# A nanobody against a bacterial receiver domain, substitution by substitution

The target is a response regulator receiver protein from bacteria, and the sequence shown may be one domain of a longer chain. Receiver domains of this family typically take a phosphate group from a partner kinase and pass the signal on.

Target sequence: MKSIDILIADDEPHIVRALSFIFSKAGFVVDTAVNGEEALSKCRSLTPRIAFFDLVMPKLDGIQLCQLIKAETRQQTPYIIILTCKGQDIDKEMCLTAGANDFMTKPFSPKEVMEKVRFLLGEE

The binder is a nanobody, a single antibody domain that reaches its target mainly through three loops, CDR1, CDR2 and CDR3. Its residues are numbered sequentially along the chain, not by an antibody scheme.

Starting nanobody: QVQLVESGGGLVQPGRSLRLSCAASGYSLSIFIMAWYRQAPGKQRELVASISSSGYTTYADSVKGRFTISRDNGKNTVYLQMNSLKPEDTAVYYCNVNGSNYWGQGTQVTVSS

The predicted pose of the binder on its target:
């Protein structure tokens, strides 16, 4: 089974495309999901090191994904970054309690996103 | 290379206070959620408090009202103010980029009468 560096789960094609482009151009192995069930399946089969989950997605939302991934008690759980929109402040405690490691507000800075990923994956 | 350095631990009597510090070199902590964890002998490491890049904080129920996490981005430092310490707070305390693989050496806090 191949592992991947980054999984991007968002039902908005332009978000998935933008993040995929940034990370693939930097040489990371990337896969994508357009709903929560696909994202969960890929976390289980591809064991991503970092996962970006949109807070609101079809099938399973970002909070539900965190809860399910945390409940599996695996040795290699991803570092989870929840993608939020402006005005979603009330979900931060729920996201962190569910197991999210960080969150980022859309629109995001490509520079900040890349800085986080490079730190987390131990790159120069 | 990432290095997180905790300091400020010690031996104190119940009811006293300590302030822990976590500093990093080579990386800015300001963009991350930072956390304090603790590990008592024979127990698993547990989350004590976290603070987001924007200042949003969370606390374990066992420390709410007694501990305060804060950050000073100008000094690239995260703090844990621990008031009203109890013997149950005895542990090695670790600073961490919330849930990442980057851990410091920890600082021992011992609360005993």
């Amino acid at each position: 089974m191949k592992s991947i560096d980054i999984l991007i789960a968002d039902d908005e094609p332009h978000i998935v495309r933008a993040l995929s482009f940034i990370f693939s151009k930097a040489g990371f192995v990337v896969d994508t999901a357009v709903n929560g069930e696909e994202a969960l399946s890929k976390c289980r089969s591809l064991t991503p090191r970092i996962a970006f989950f949109d807070l609101v997605m079809p099938k399973l939302d970002g909070i539900q994904l965190c809860q399910l991934i945390k409940a599996e008690t695996r040795q290699q759980t991803p570092y989870i970054i929840i993608l939020t929109c402006k005005g979603q402040d009330i979900d931060k405690e729920m996201c962190l309690t569910a197991g999210a490691n960080d969150f980022m507000t859309k629109p995001f800075s490509p520079k900040e996103v890349m800085e986080k990923v490079r730190f987390l994956l131990g790159e120069e | 290379q990432v290095q997180l350095v905790e300091s400020g631990g010690g031996l104190v009597q119940p009811g006293r206070s300590l302030r822990l510090s976590c500093a990093a070199s080579g990386y800015s902590l300001s963009i991350f959620i930072m956390a304090w964890y603790r590990q008592a002998p024979g127990k698993q490491r547990e989350l004590v408090a976290s603070i987001s890049s924007s200042g949003y904080t969370t606390y374990a129920d066992s420390v709410k009202g007694r501990f305060t996490i804060s950050r000073d981005n100008g000094k690239n430092t995260v703090y844990l103010q621990m008031n009203s310490l109890k013997p149950e707070d005895t542990a090695v305390y670790y600073c961490n980029v919330n849930g990442s693989n980057y851990w410091g050496q920890g600082t021992q806090v011992t609360v005993s009468s």

The site combines helix residues (Lys92, Glu93, Leu96, Glu112, Glu115, Lys116, Phe119, Leu120), strand residues (Tyr79, Asp102, Phe103) and loop residues (Ala100, Asn101, Glu123). It therefore offers greasy surface, charges of both signs and exposed backbone.

In the starting model, the binder's Val2, Tyr27 and Val97 pack against the target's Phe119. Ile31, Phe32 and Ile33 of CDR1 cover Glu115, Lys116, Phe119, Asp102 and Phe103. Tyr56 of CDR2 sits on Lys92 and Glu93, while Asn98 and Tyr102 of CDR3 hydrogen-bond to target backbone. Structures and binding outcomes alike are computed from modeled complexes; none has been measured.

Each variant below is built on the template, meaning the best design so far.

## G99Q

Modeling suggests that, upon G99Q, the binder loses a great deal of affinity for the target, so the template stays as it is. Gly99, in CDR3, only grazes the target's Tyr79 and Asn101. With glutamine there, the model no longer places the interface reliably, so no new contacts can be read. The likely problem is size: glycine has no side chain, and the loop may have no room for one.

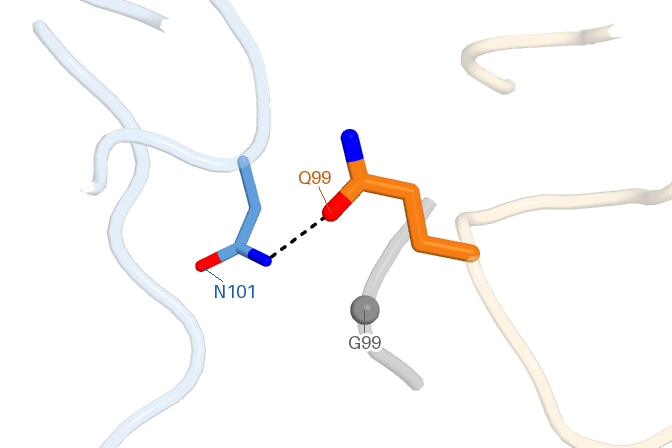
Close-up of G99Q, with the old side chain in gray, the new one in orange and the target's Asn101 in blue. Here and below, any dashes link polar atoms that lie close in one sampled model; a bond that most other predictions lack is treated as absent in the text.

## I33R, S100R and Y102N

The variant carrying I33R, S100R and Y102N, set against the template, is predicted to be a weaker binder of the target, and the template is kept. Ile33 packs on the target's Asp102 and Phe103, Ser100 lightly touches Tyr79 and Leu120, and Tyr102 packs on Phe119 and Leu120 while hydrogen-bonding to the backbone of Phe119 and Gly122. The new interface cannot be modeled with confidence. Two added charges and a lost aromatic ring probably suit this greasy surface poorly, but the three effects cannot be separated.

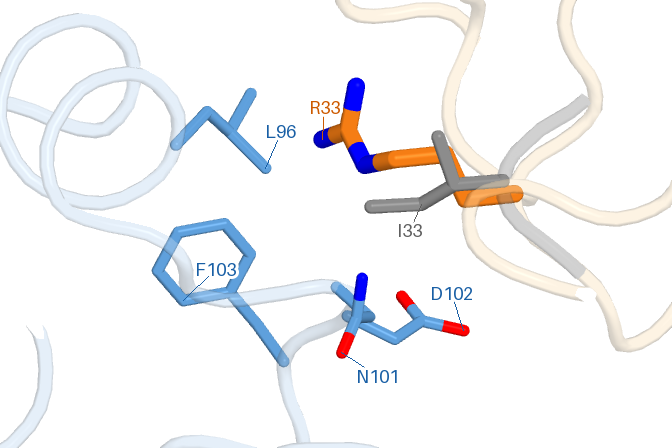
Close-up of I33R with the target's Leu96, Asn101, Asp102 and Phe103.

## I31N, T58N and N98F

Scoring I31N, T58N and N98F together suggests far poorer binding to the target, and the template is unchanged. Ile31 packs on the target's Glu115 and Lys116, with a backbone hydrogen bond to Lys116. Thr58 in CDR2 makes slight contact with Leu96. Asn98 hydrogen-bonds to Asn101 through its own backbone and, through its side chain, to that residue's backbone. None of the replacements has a dependable modeled position. Phenylalanine cannot replace the asparagine side chain's hydrogen bond, which may contribute, though the blame cannot be divided.

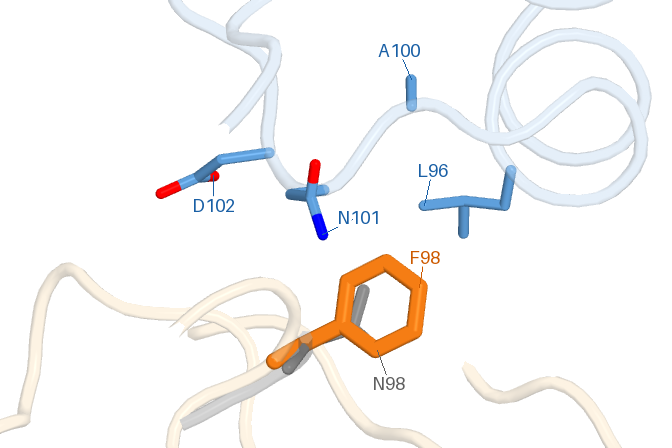
Close-up of N98F, laid onto the earlier design's pose, with the target's Leu96, Ala100, Asn101 and Asp102.

## N98Y

If N98Y is introduced into the binder, binding to the target is predicted to weaken, and the template remains in place. This variant tests position 98 alone. The asparagine's paired hydrogen bonds with the target's Asn101 are the contacts at stake, and the tyrosine model gives no trustworthy arrangement to replace them. Tyrosine is polar at its tip but much larger, so it probably cannot make the same short-range bond.

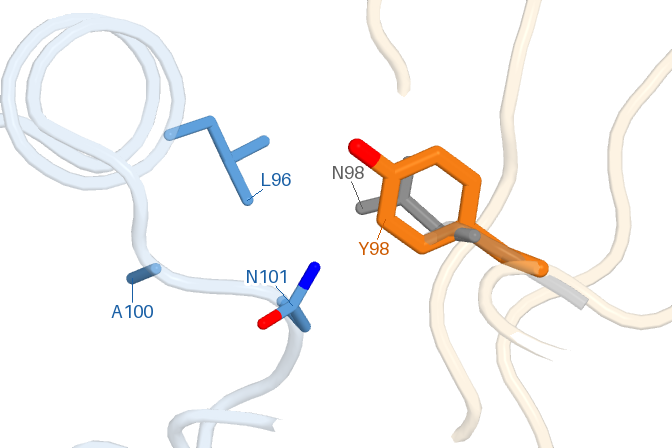
Close-up of N98Y with the target's Leu96, Ala100 and Asn101.

## N98E

With N98E, the binder appears in the model to bind the target much less tightly, and the template carries on. Glutamate is closer to asparagine in size than tyrosine is, yet the interface again cannot be placed with confidence. The substitution swaps a neutral amide for a negative charge, which plausibly disrupts the hydrogen bonding to Asn101 of the target.

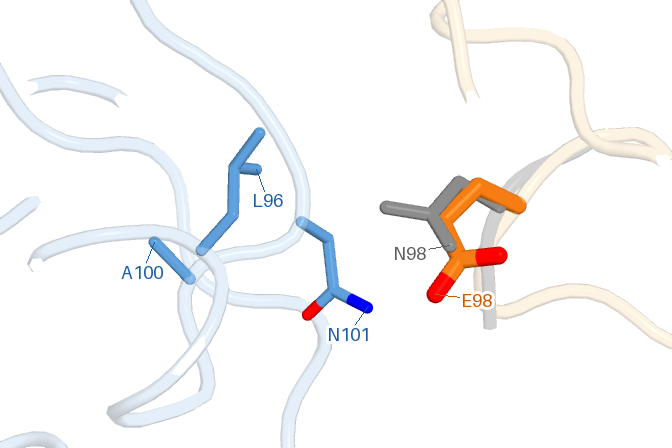
Close-up of N98E with the target's Leu96, Ala100 and Asn101.

## Y27M, S50A and Y56F

Modeling suggests that, upon Y27M, S50A and Y56F, the binder retains about the same affinity for the target; the template is not replaced. Met27 still packs on the target's Phe119, as Tyr27 does. Ala50 drops a faint touch on Leu96. Phe56 still covers Lys92 and Glu93 but loses the tyrosine's hydrogen bond to the backbone of Glu93. Elsewhere, Asn98 loses its backbone bond to Asn101, and Tyr102 its bond to the backbone of Gly122. The retained packing may offset these losses.

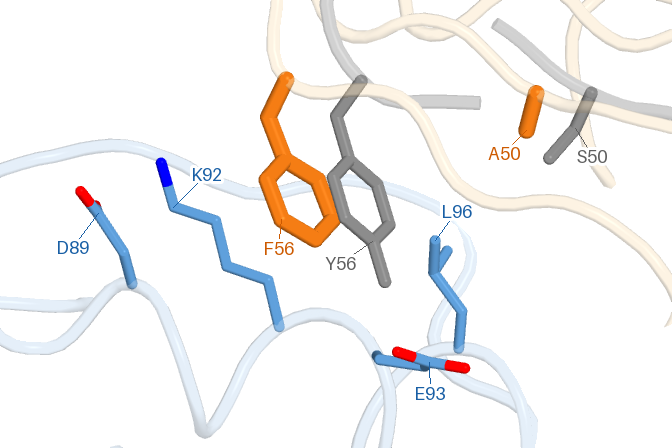
Close-up of Y56F and S50A with the target's Asp89, Lys92, Glu93 and Leu96.

## I31L, S100T and Y102N

The variant with I31L, S100T and Y102N, set against the template, is predicted to be an equivalent binder of the target, and the template stays. Leu31 packs on the target's Glu112 and Glu115 and keeps the backbone hydrogen bond to Lys116. Thr100 touches Tyr79 and Leu120 as lightly as serine does. Asn102 loses the tyrosine's contacts, while the backbone of Asn98 now bonds to Tyr79 instead of Asn101. Leucine and isoleucine are similar in size and greasiness, which fits the small net change.

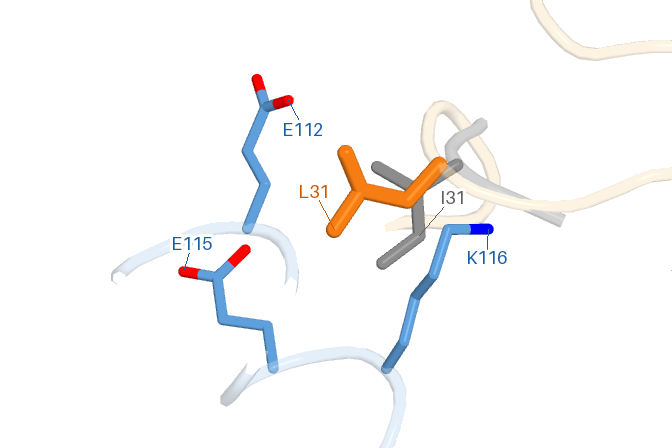
Close-up of I31L with the target's Glu112, Glu115 and Lys116.

## S52Y

Scoring S52Y suggests poorer binding to the target, so the template is retained. Ser52, in CDR2, has no lasting contact with the target in this template, and the tyrosine variant has no reliable modeled interface. The contacts therefore do not explain the result. The bulk of tyrosine is one possible cause.

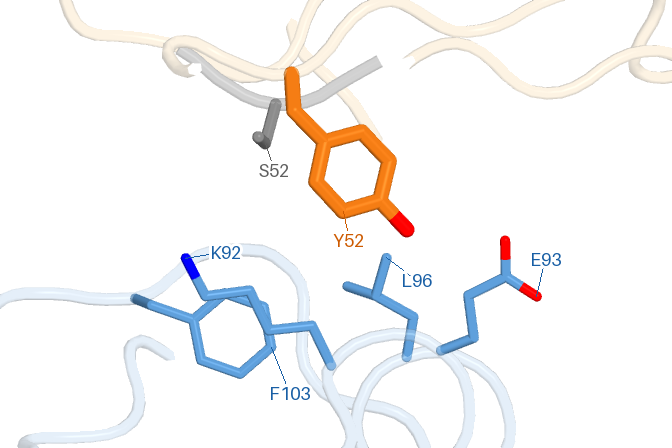
Close-up of S52Y with the target's Lys92, Glu93, Leu96 and Phe103.

## S100E

If S100E is introduced into the binder, binding to the target is predicted to weaken greatly, and the template is unaltered. Ser100 lies in CDR3, lightly touching the target's Tyr79 and Leu120. The glutamate has no confidently modeled position. A negative charge beside Leu120 and Phe119 is likely to be unwelcome, since neither side chain can pair with it.

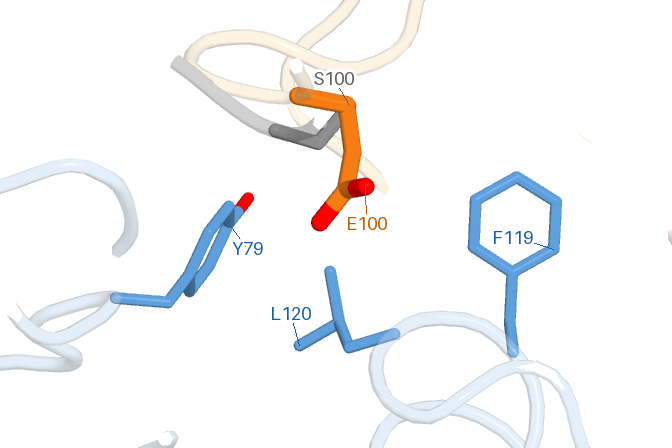
Close-up of S100E with the target's Tyr79, Phe119 and Leu120.

## Y27F, S54D and Y56S

With Y27F, S54D and Y56S, the binder appears in the model to bind the target more tightly, and this variant becomes the new template. Phe27 keeps the packing on the target's Phe119. Asp54 forms a salt bridge with Lys92, which Ser54 only brushed. Ser56 gives up tyrosine's packing on Lys92 and Glu93, and its hydrogen bond to the Glu93 backbone, for a hydrogen bond to Lys92. Thr58 now packs on Glu93. Asn98's backbone bond moves from Asn101 to Tyr79, and Tyr102 loses its bond to Gly122. The new opposite-charge pair is a plausible contributor, but no variant isolates it.

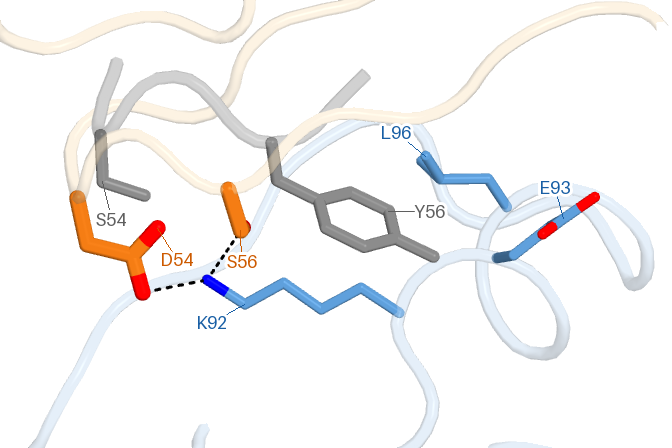
Close-up of Y56S and S54D with the target's Lys92, Glu93 and Leu96.

## S52K

Modeling suggests that, upon S52K, the binder loses much of its affinity for the target, so the template with Phe27, Asp54 and Ser56 is kept. Ser52 makes only slight contact with the target's Lys92, whereas Lys52 packs directly on it. Phe32 also loses its packing on Leu120. Two positive side chains side by side should repel, a likely reason for the drop.

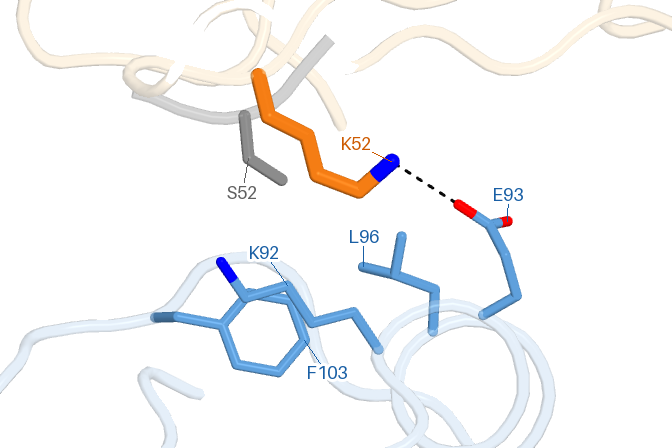
Close-up of S52K with the target's Lys92, Glu93, Leu96 and Phe103.

## G99E

The G99E variant, set against the template, is predicted to be a far weaker binder of the target, and the template holds. Gly99 again has only marginal contact with the target's Tyr79 and Asn101, and the glutamate leaves the interface without a dependable model. As with glutamine, a side chain of this size may simply not fit.

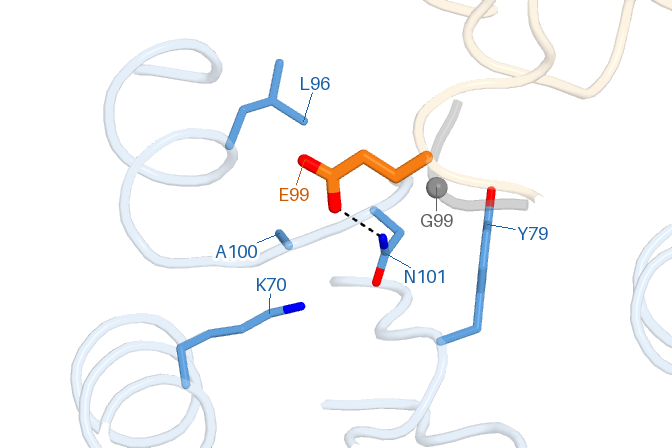
Close-up of G99E with the target's Lys70, Tyr79, Leu96, Ala100 and Asn101.

## S100Y

Scoring S100Y suggests better binding to the target, and the substitution is carried forward into the template. Ser100 barely reaches the target, while Tyr100 packs on Phe119 and Leu120. There is a price: Tyr102 loses its packing on Phe119 and its hydrogen bond to that residue's backbone, and Thr58 no longer packs on Glu93. An aromatic ring is well matched to this greasy patch, which probably outweighs the losses.

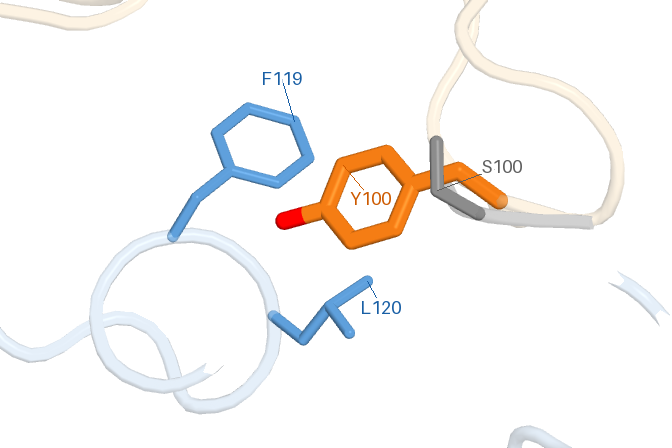
Close-up of S100Y with the target's Phe119 and Leu120.

## G99L

If G99L is introduced into the binder, binding to the target is predicted to weaken greatly, and the template is left alone. Leucine is uncharged and greasy, unlike the glutamine and glutamate tried here before, yet the interface is again modeled without confidence. This points to the presence of a sizeable side chain, more than its polarity, as the likely difficulty.

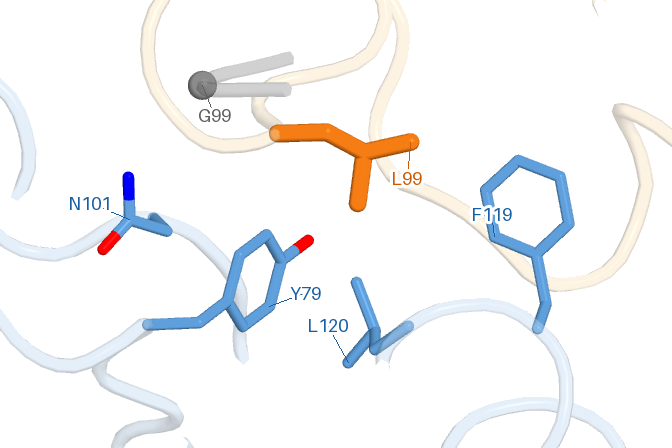
Close-up of G99L with the target's Tyr79, Asn101, Phe119 and Leu120.

## I31T, F32Q and I33P

With I31T, F32Q and I33P, the binder appears in the model to bind the target far less tightly, and the template persists. Thr31 keeps isoleucine's contacts with the target's Glu112, Glu115 and Lys116. Gln32 gains a hydrogen bond to the Lys116 backbone but loses phenylalanine's packing on Leu120. Pro33 still packs on Asp102 but not on Phe103. Ser53 even adds hydrogen bonds to Asp102 and Lys116. The contacts alone do not account for so large a drop; reduced greasy packing may be part of it.

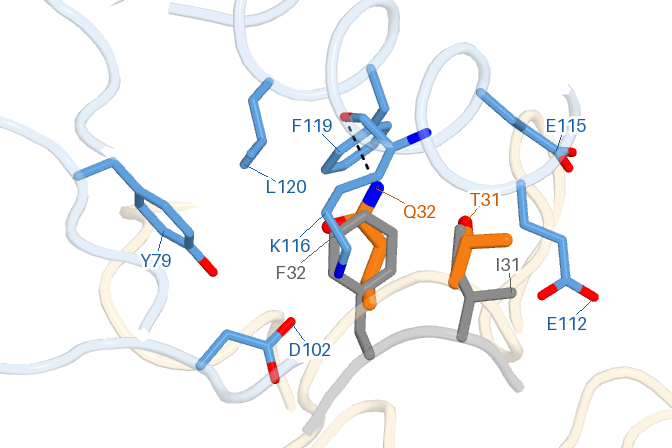
Close-up of I31T and F32Q with the target's Tyr79, Asp102, Glu112, Glu115, Lys116, Phe119 and Leu120.

## I31L

Modeling suggests that, upon I31L, the binder retains about the same affinity for the target, and the template is not replaced. Leu31 packs on the target's Glu112 and Glu115 and keeps the backbone hydrogen bond to Lys116, losing only isoleucine's packing on Lys116. Tested alone, the exchange looks neutral, as expected for two greasy side chains of equal size.

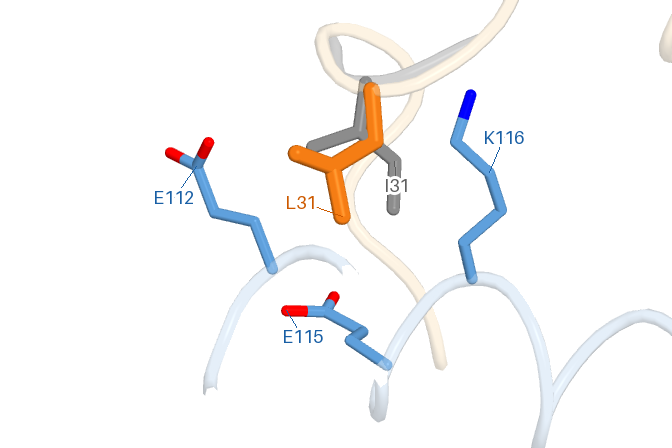
Close-up of I31L with the target's Glu112, Glu115 and Lys116.

## I33L

The I33L variant, set against the template, is predicted to be a stronger binder of the target, and it becomes the new template. Ile33 packs on Asp102 and Phe103; Leu33 keeps both contacts, adds Leu96, and gains a backbone hydrogen bond to Asp102. Around it, Ser52 and Ser56 hydrogen-bond to Lys92, and Thr58 packs on Glu93. The added greasy contact with Leu96 probably helps.

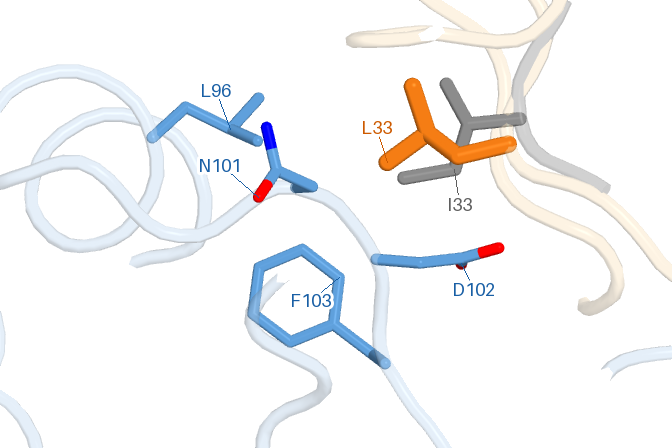
Close-up of I33L with the target's Leu96, Asn101, Asp102 and Phe103.

## N98E on the newer template

Scoring N98E suggests far poorer binding to the target, so the template keeps its asparagine. This time the interface can be read. Glu98 retains the backbone hydrogen bond to the target's Tyr79 and packs on Leu96 and Asn101, but the side chain's hydrogen bond to the Asn101 backbone is gone. Losing that bond, and placing a charge against Leu96, are likely costs.

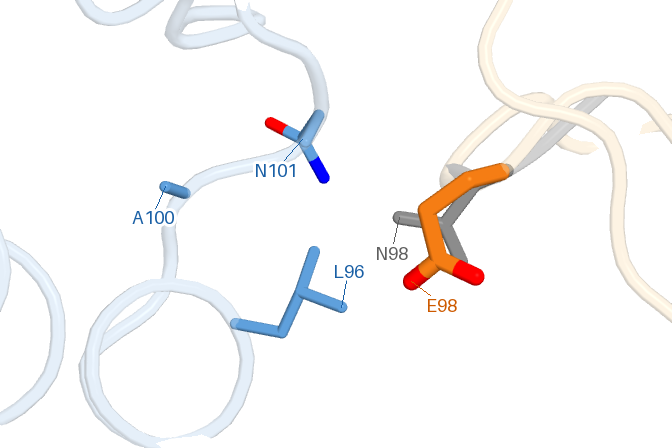
Close-up of N98E with the target's Leu96, Ala100 and Asn101.

## F27Y, S52R and S56R

If F27Y, S52R and S56R are introduced into the binder, binding to the target is predicted to weaken greatly, and the template is retained. Tyr27 packs on the target's Arg118 and Phe119. Arg52 forms salt bridges with Asp89 and Glu93 but crowds Lys92, and Arg56 pairs with Glu93. Ser28 gains a backbone hydrogen bond to Glu115. The whole binder shifts, however, and Leu33 loses its backbone bond to Asp102 and its packing on Asp102 and Phe103. The new salt bridges probably do not repay that loss, though no single substitution can be blamed.

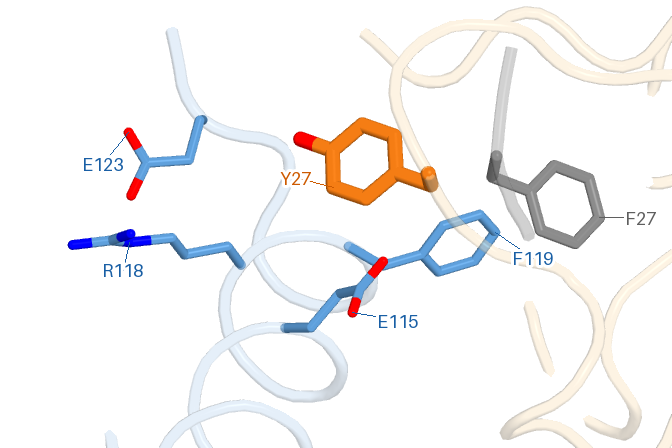
Close-up of F27Y with the target's Glu115, Arg118, Phe119 and Glu123.

## The resulting design

The best design overall is the template left standing, which carries Y27F, L33 in place of Ile33, S54D, Y56S and S100Y. It is predicted to bind far better than the starting nanobody, and its interface is modeled with confidence.

Final nanobody: QVQLVESGGGLVQPGRSLRLSCAASGFSLSIFLMAWYRQAPGKQRELVASISSDGSTTYADSVKGRFTISRDNGKNTVYLQMNSLKPEDTAVYYCNVNGYNYWGQGTQVTVSS

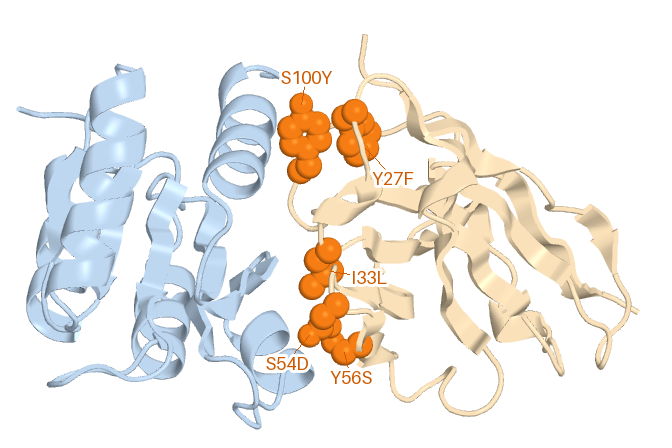
The whole final complex, with the target in pale blue, the binder in pale orange and the side chains that differ from the start shown as orange spheres.

## What this target wants from a binder

The predictions favor a greasy CDR1 set against the target's helix and strand surface. Position 33 carries much of this: leucine improves on isoleucine by reaching Leu96 as well as Asp102 and Phe103. Position 31 accepts isoleucine or leucine equally. Phe32 packs on Lys116 and Phe119 and is best left alone, although its only replacement came alongside two others. Position 27 needs to cover Phe119, and phenylalanine does so in the final design.

In CDR2, the predictions favor small or acidic side chains facing Lys92. Asp54 pairs with it, while Ser52 and Ser56 hydrogen-bond to it. The gains at 54 and 56 arrived together, so their separate worth is unknown. At position 52, lysine and tyrosine are each predicted to do harm, and arginine fails in company.

In CDR3, Asn98 looks hard to replace: its side chain holds the Asn101 backbone, and neither tyrosine nor glutamate does its job. Gly99 should stay glycine, since glutamine, glutamate and leucine are all predicted to cost a great deal. Position 100 favors an aromatic ring against Phe119, and glutamate is to be avoided there.

The broader lesson is that new contacts do not guarantee a better prediction. Added salt bridges or hydrogen bonds can accompany weaker modeled binding, especially when the greasy CDR1 contacts are disturbed.